# A minibinder against a four-helix bundle protein

The target is a four-helix bundle protein, or possibly one domain of it.

Target sequence: MDIEFDAFEVNEGEKPYNIRHRCFFFSKEILFFVKDCKYEKVYSSLFDQLVRSATSIGANVVEGKAGSSKKDWNKYLVIALKSANETKYWLCLIRDTQEVSKEKVNELIKEADELSKIIASIIINAK

The binding site lies along its helices, where exposed aromatic side chains sit among charged ones. The binder is a helical miniprotein of 65 residues.

Starting binder sequence: MAETAKAAARVLMAFYKAEGIPMSKSDNPKKRLAYRLFMAGDYARFLEVMFEVFQEEREAGREIQ

Backbone model:
Amino acid sequence: MDIEFDAFEVNEGEKPYNIRHRCFFFSKEILFFVKDCKYEKVYSSLFDQLVRSATSIGANVVEGKAGSSKKDWNKYLVIALKSANETKYWLCLIRDTQEVSKEKVNELIKEADELSKIIASIIINAK
Amino acid sequence: MAETAKAAARVLMAFYKAEGIPMSKSDNPKKRLAYRLFMAGDYARFLEVMFEVFQEEREAGREIQ
Repeated sequence: MDIEFDAFEVNEGEKPYNIRHRCFFFSKEILFFVKDCKYEKVYSSLFDQLVRSATSIGANVVEGKAGSSKKDWNKYLVIALKSANETKYWLCLIRDTQEVSKEKVNELIKEADELSKIIASIIINAK
Repeated sequence: MAETAKAAARVLMAFYKAEGIPMSKSDNPKKRLAYRLFMAGDYARFLEVMFEVFQEEREAGREIQ
């Protein structure tokens, strides 16, 4: 069974939702989280990496839609999937080394994990 | 940090472009200002303005989900 890019957006049976919007919302939550964090300057690259990997999820989903071919879309979705897994890694490291709300970070980890599962499902069904 | 701000700003603008949401002609003056800051390469100020926009949208119940 193939899941088309547009079909995935149409098959949301709840409130307005599509993978682009969900990734955008996640990116906003990450940016707010980092903005509110207080950390020593020596750790700034850790948060920079989190921001870069988290926003890359949505960036690659958006680029895949703009690319117009199913093969190009899958290429970008693979990058988005890797970015989601990388984001989980940075969040785990931040949770365990920084003075942050573990509850908030675990919520972000859960969302990154959900995004990775959705993206993986799209990739698998587009083969 | 400056490269991170640029990357984040580019992602936000790409989303609005993909959704067909005009920033430069938005009814929201903060979005118009953000557009000018982005075009000027002032990504840090762009993000600061966009945080204000996001907060306003959240408080008004108009946040994109």

Binder helix 1 runs from target Asp48 and Val51 past Thr55 to Phe24, His21 and Arg20. Helix 3 and the tail after it lie against the target helix that carries His21, Lys28 and Phe32. Every statement about binding here is inferred from predicted structures, and nothing has been measured. Each design is compared with the template, meaning the best design so far, which at first is the starting sequence.

## Helix 3 beside target Phe32

Mutating binder phenylalanine 54 to valine makes the modelled interaction far weaker. Phe54 rests against target Phe24, Lys28 and Phe32, whereas the valine design cannot be placed reliably on the target. A short, branched side chain probably cannot span this patch.

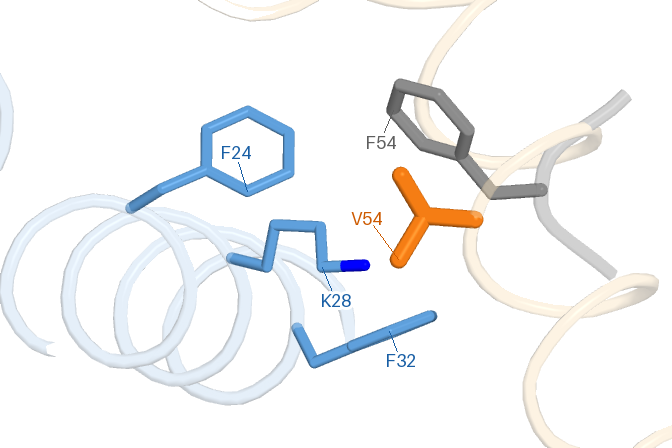
Phenylalanine 54 to valine, with the old side chain gray, the new one orange, and target Phe24, Lys28 and Phe32 blue. Each close-up shows one of several predicted models, with close polar atoms joined by dashes; some don't hold up in repeat predictions, and the text doesn't count them.

With phenylalanine 54 to leucine, computed binding also goes far down, and the binder's position is uncertain. Leucine is longer than valine and better suited to a helix, which suggests that the target's phenylalanines call for a broad ring as well as hydrophobicity.

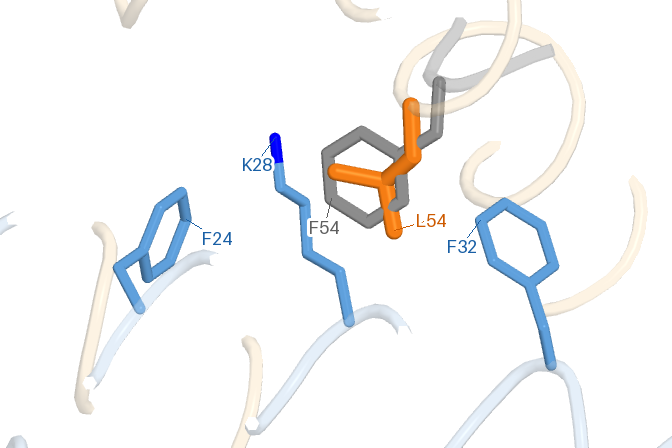
Phenylalanine 54 to leucine, beside target Phe24, Lys28 and Phe32.

Changing arginine 58 to tyrosine greatly weakens the modelled interaction. One turn along from Phe54, binder Arg58 forms a salt bridge with target Glu29 and leans on Phe32. Tyrosine's contacts are unresolved, but a neutral ring cannot supply that charge pair.

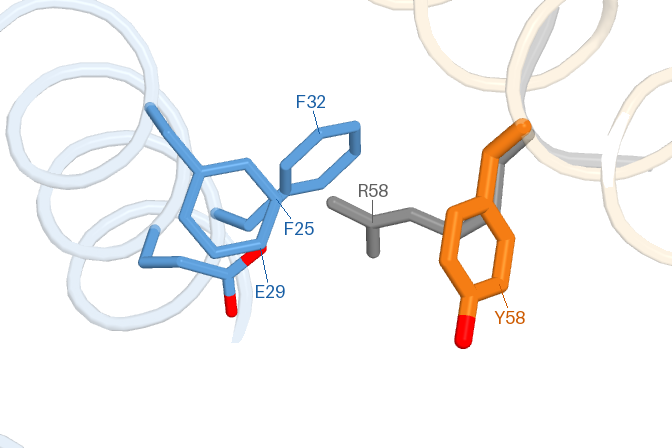
Arginine 58 to tyrosine, laid onto the template's pose near target Phe25, Glu29 and Phe32.

## Helix 1 and the tail around target His21 and Lys28

Computed binding drops steeply on changing glutamate 19 to tyrosine. From helix 1, Glu19 makes a salt bridge with target Arg20 and a hydrogen bond to His21. No dependable arrangement emerges with tyrosine, plausibly because it is bulkier and lacks the negative charge.

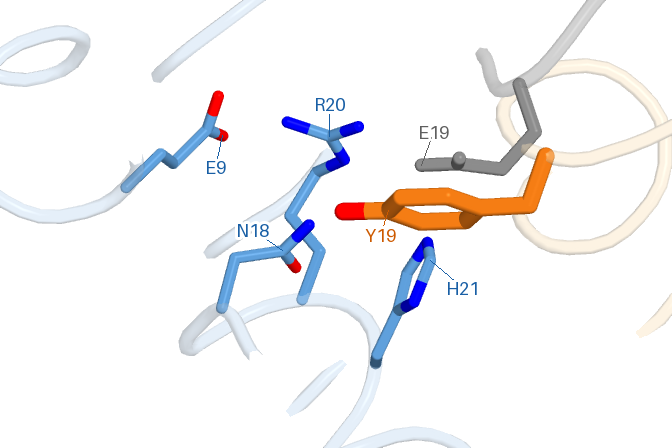
Glutamate 19 to tyrosine, overlaid on the template's pose by target Arg20 and His21.

In the binder's tail, glutamate 63 to lysine leaves the modelled interaction much weaker. The glutamate pairs with target Lys28, although it also lies near the like-charged Glu29. The lysine design has no clear placement, so attraction to Lys28 seems to matter more than repulsion from Glu29.

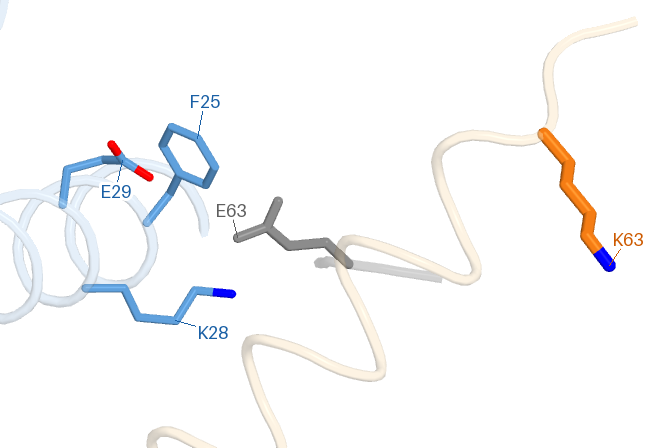
Binder glutamate 63 to lysine, laid onto the template's pose with target Phe25, Lys28 and Glu29.

Next door, isoleucine 64 to aspartate lowers computed binding. Ile64 touches the ring of target His21, while the aspartate's contacts cannot be assigned. A small charged group is likely a poor substitute for that nonpolar surface.

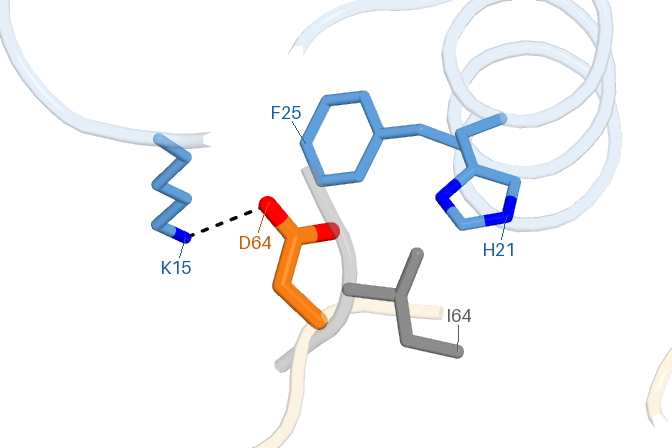
Isoleucine 64 to aspartate, near target Lys15, His21 and Phe25.

## Helices 1 and 3 across the aromatic patch

The modelled interaction gets far weaker with phenylalanine 15 to aspartate. Binder Phe15, in helix 1, lies against target His21 and Phe24, and the mutant finds no well-defined fit. Burying a carboxylate there would probably mean stripping off its water for little return.

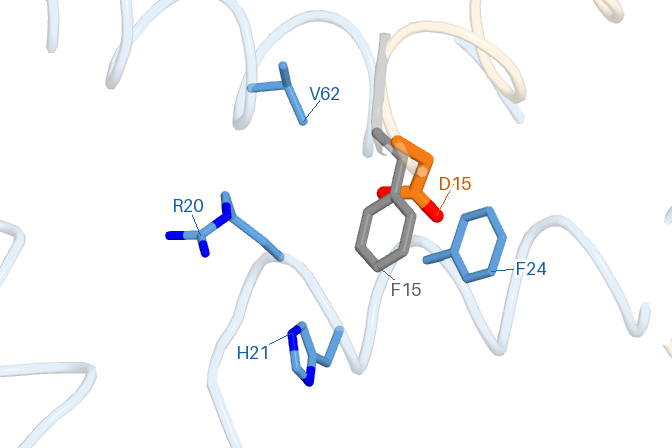
Phenylalanine 15 to aspartate, overlaid on the template's pose among target Arg20, His21, Phe24 and Val62.

Phenylalanine 15 to histidine likewise sends computed binding sharply down. Histidine keeps a flat ring, yet the complex is again poorly determined. Its smaller, more polar ring may cover target His21 and Phe24 less well.

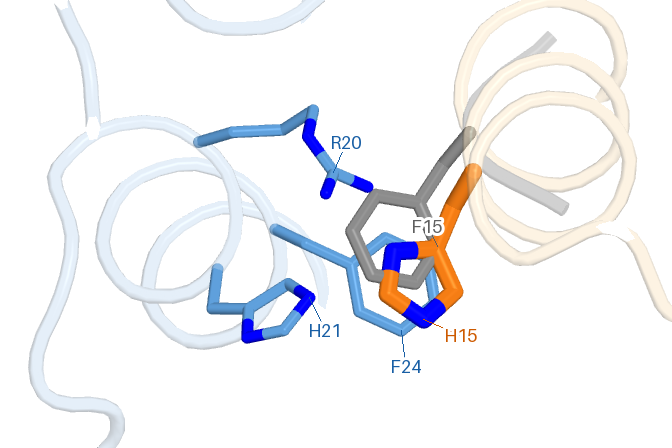
Phenylalanine 15 to histidine, beside target Arg20, His21 and Phe24.

Back on helix 3, arginine 58 to histidine gives a much weaker modelled interaction, with no trustworthy geometry. Histidine is shorter than arginine and mostly uncharged at neutral pH. Like tyrosine, it presumably cannot replace the salt bridge to target Glu29.

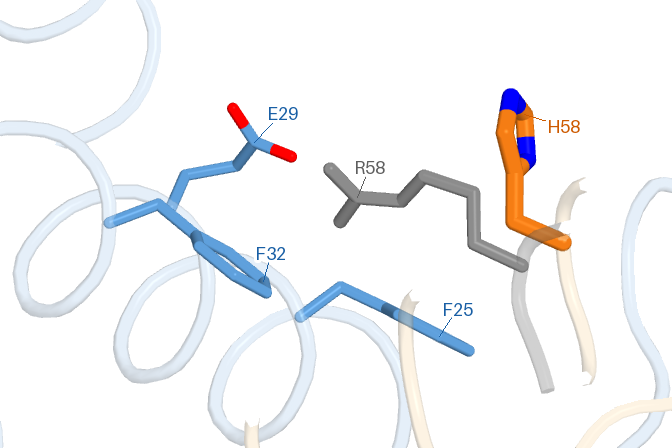
Arginine 58 to histidine, with target Phe25, Glu29 and Phe32.

For phenylalanine 15 to valine, computed binding falls a long way. Valine is nonpolar, so added polarity cannot explain every loss at this position. Its contacts are uncertain, but it probably offers too little surface to target His21 and Phe24.

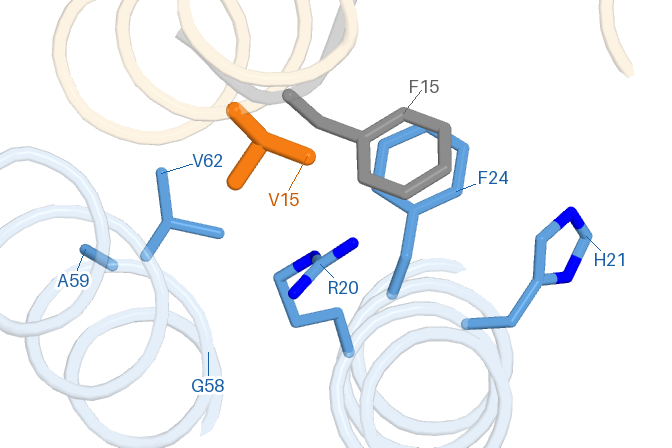
Phenylalanine 15 to valine, near target His21, Phe24, Ala59 and Val62.

Taking phenylalanine 54 to glycine weakens the modelled interaction severely and leaves the binder's placement in doubt. No side chain remains to meet target Phe24, Lys28 and Phe32, and glycine's flexibility may also loosen helix 3.

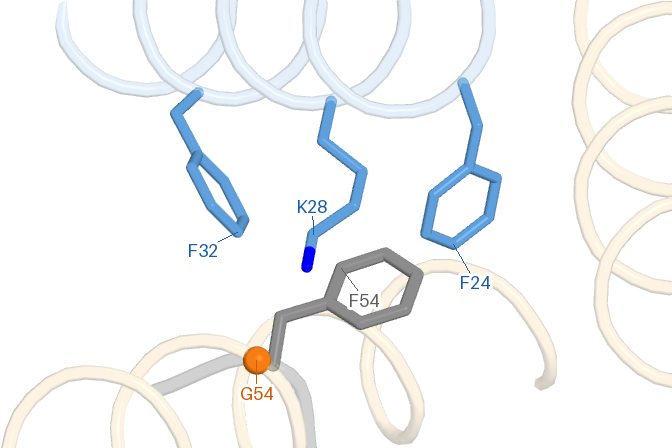
Phenylalanine 54 to glycine, opposite target Phe24, Lys28 and Phe32.

The design that changes phenylalanine 15 to tryptophan has far lower computed binding. The larger ring may not fit against target His21 and Phe24, though there is no reliable structure to confirm it. Together, the mutations here suggest a space closely matched to phenylalanine in size, shape and polarity.

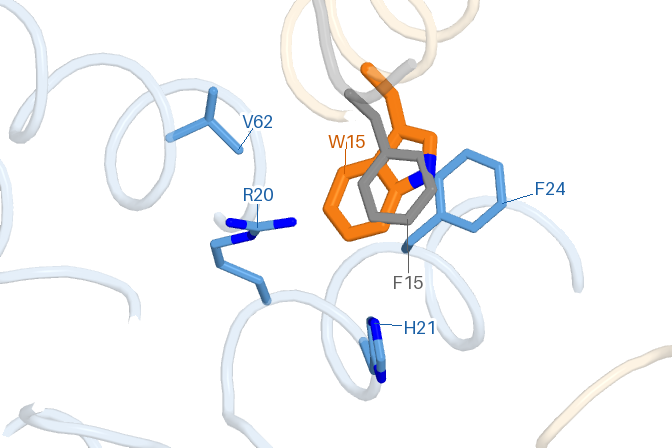
Phenylalanine 15 to tryptophan, among target Arg20, His21, Phe24 and Val62.

## The ends of the binder chain

Mutating methionine 1 to serine makes the modelled interaction far stronger. Met1 simply rests against target Asp48, whereas Ser1 hydrogen-bonds to it through both backbone and side chain. A small hydrogen-bond donor suits a carboxylate and probably helps anchor the start of helix 1. This design becomes the template.

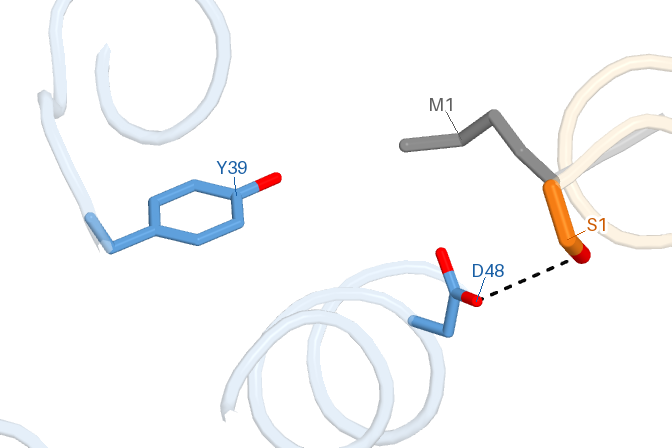
Methionine 1 to serine, with target Tyr39 and Asp48.

At the other end, glutamine 65 to leucine brings computed binding down. In the new template Gln65 touches target Phe25, but Leu65 lies against His21 instead. Binder Ile64 loses its own contact with His21, and binder Glu63 no longer nestles against target Lys28. Leucine appears to rearrange the tail at its neighbours' expense, and Gln65 stays.

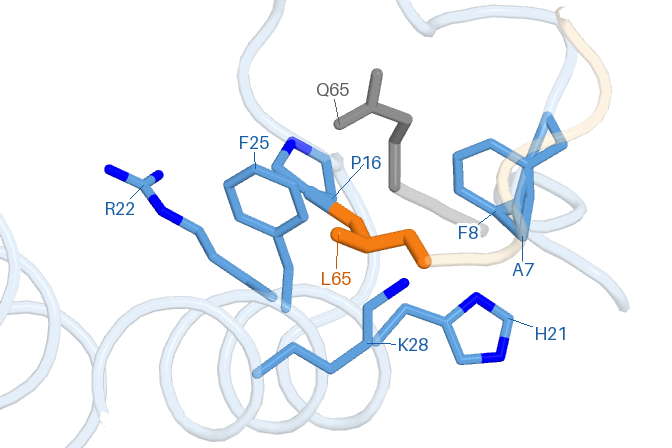
Glutamine 65 to leucine, with the old binder laid onto the new pose near target His21, Phe25 and Lys28.

## Helix 3 beside target Leu31

Computed binding goes up with phenylalanine 51 to leucine. Binder Leu51 meets target Leu31, Phe32 and Lys35, just as the ring does, and binder Gln55 gains a contact with Phe32. The smaller side chain may let helix 3 settle more snugly. The same substitution is costly at position 54, a reminder that a side chain's value depends on its surroundings. Leu51 joins Ser1 in the template.

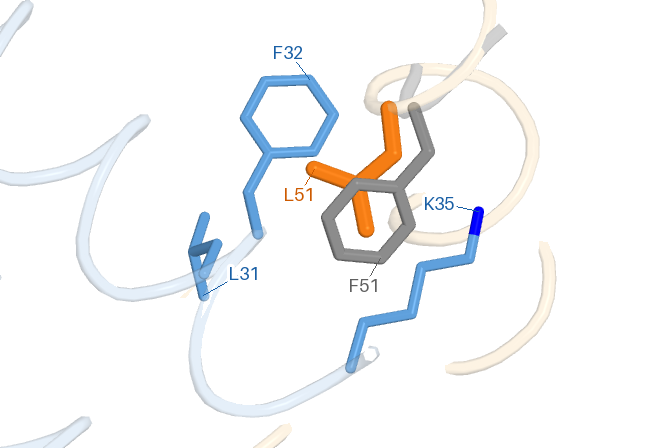
Phenylalanine 51 to leucine, against target Leu31, Phe32 and Lys35.

## Helix 1 along target Asp48 to Val62

Changing valine 11 to tyrosine strengthens the modelled interaction. Binder Val11 reaches target Thr55 and Ala59. Tyr11 keeps those contacts, adds Phe24, Ser27 and Gly58, and hydrogen-bonds to the backbone of Phe24. Nearby, binder Phe15 gains contact with target Arg20, while binder Leu12 loses touch with target Leu31. Target Gly58, having no side chain, probably leaves room for the ring to bridge the neighbouring helices. Tyr11 is carried forward.

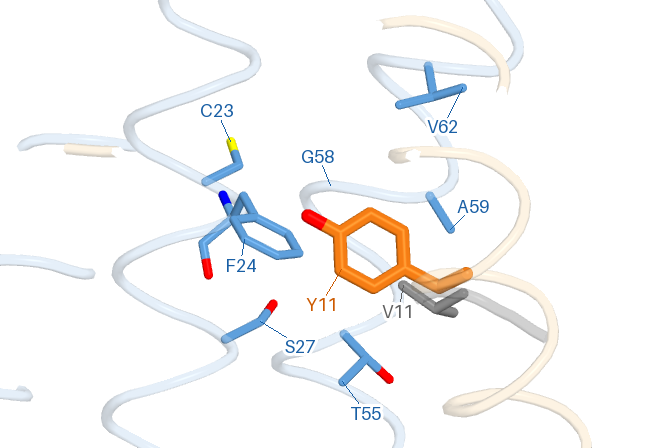
Valine 11 to tyrosine, among target Phe24, Ser27, Thr55, Gly58 and Ala59.

With alanine 14 to lysine, computed binding stays about level. Binder Ala14 only grazes target Val62, while Lys14 lies along Val62 and the target's Glu63, forming a salt bridge with the latter. The cost of ordering and partly dehydrating a flexible lysine may cancel the gain. The template keeps Ala14.

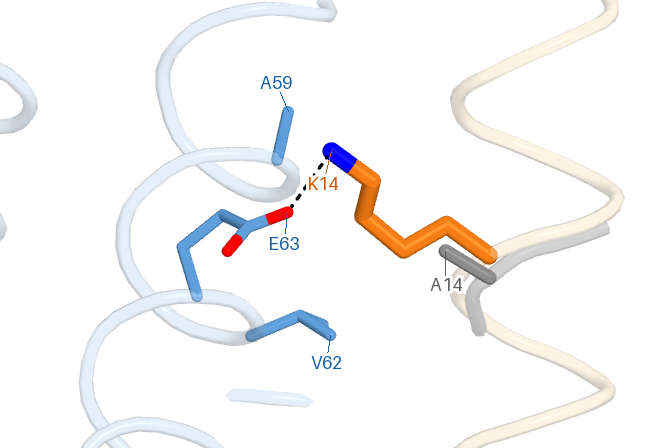
Alanine 14 to lysine, near target Ala59, Val62 and Glu63.

Threonine 4 to valine leaves the modelled interaction essentially unchanged. Both binder side chains contact target Asp48, Val51 and Arg52, but valine lacks threonine's hydrogen bond to Asp48. Their similar shape seems to count for more than that bond, and the template retains Thr4.

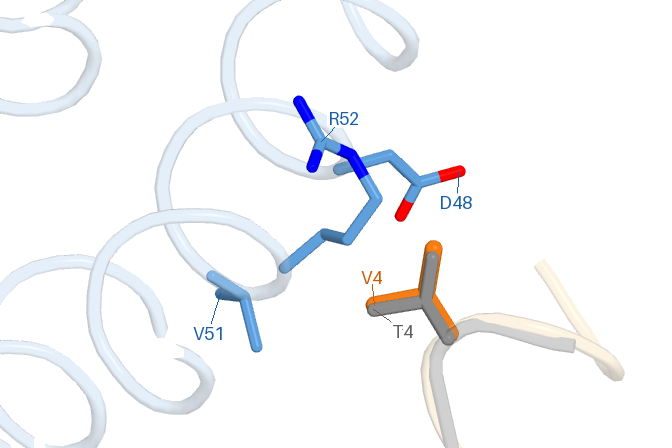
Threonine 4 to valine, beside target Asp48, Val51 and Arg52.

## The whole interface

The best design overall combines methionine 1 to serine, phenylalanine 51 to leucine and valine 11 to tyrosine. Its computed binding is far above that of the start, and its interface is predicted with confidence.

Final binder sequence: SAETAKAAARYLMAFYKAEGIPMSKSDNPKKRLAYRLFMAGDYARFLEVMLEVFQEEREAGREIQ

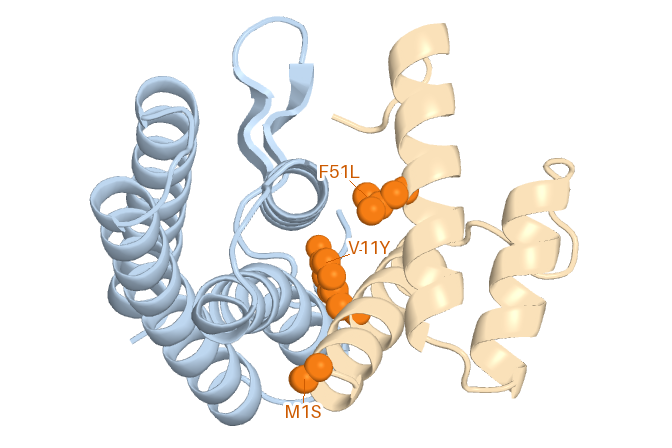
The final complex, with the target pale blue, the binder pale orange and the side chains that differ from the start as orange spheres.

The predictions favor a binder that surrounds target Phe24 with rings: phenylalanines at positions 15 and 54, and a tyrosine at 11 that also hydrogen-bonds to the target backbone. At binder position 51 they prefer leucine to phenylalanine. Around this core they favor complementary polar groups, with binder Glu19 facing target Arg20 and His21, binder Arg58 facing Glu29, binder Glu63 facing Lys28, and a small hydrogen-bond donor at position 1 facing Asp48.

They argue against resizing Phe15 or making it polar, shrinking Phe54, and removing or reversing the paired charges. In the tail, they favor isoleucine over aspartate at 64 and glutamine over leucine at 65. Positions 4 and 14 look more tolerant, since a lost hydrogen bond or an added salt bridge there hardly moves computed binding.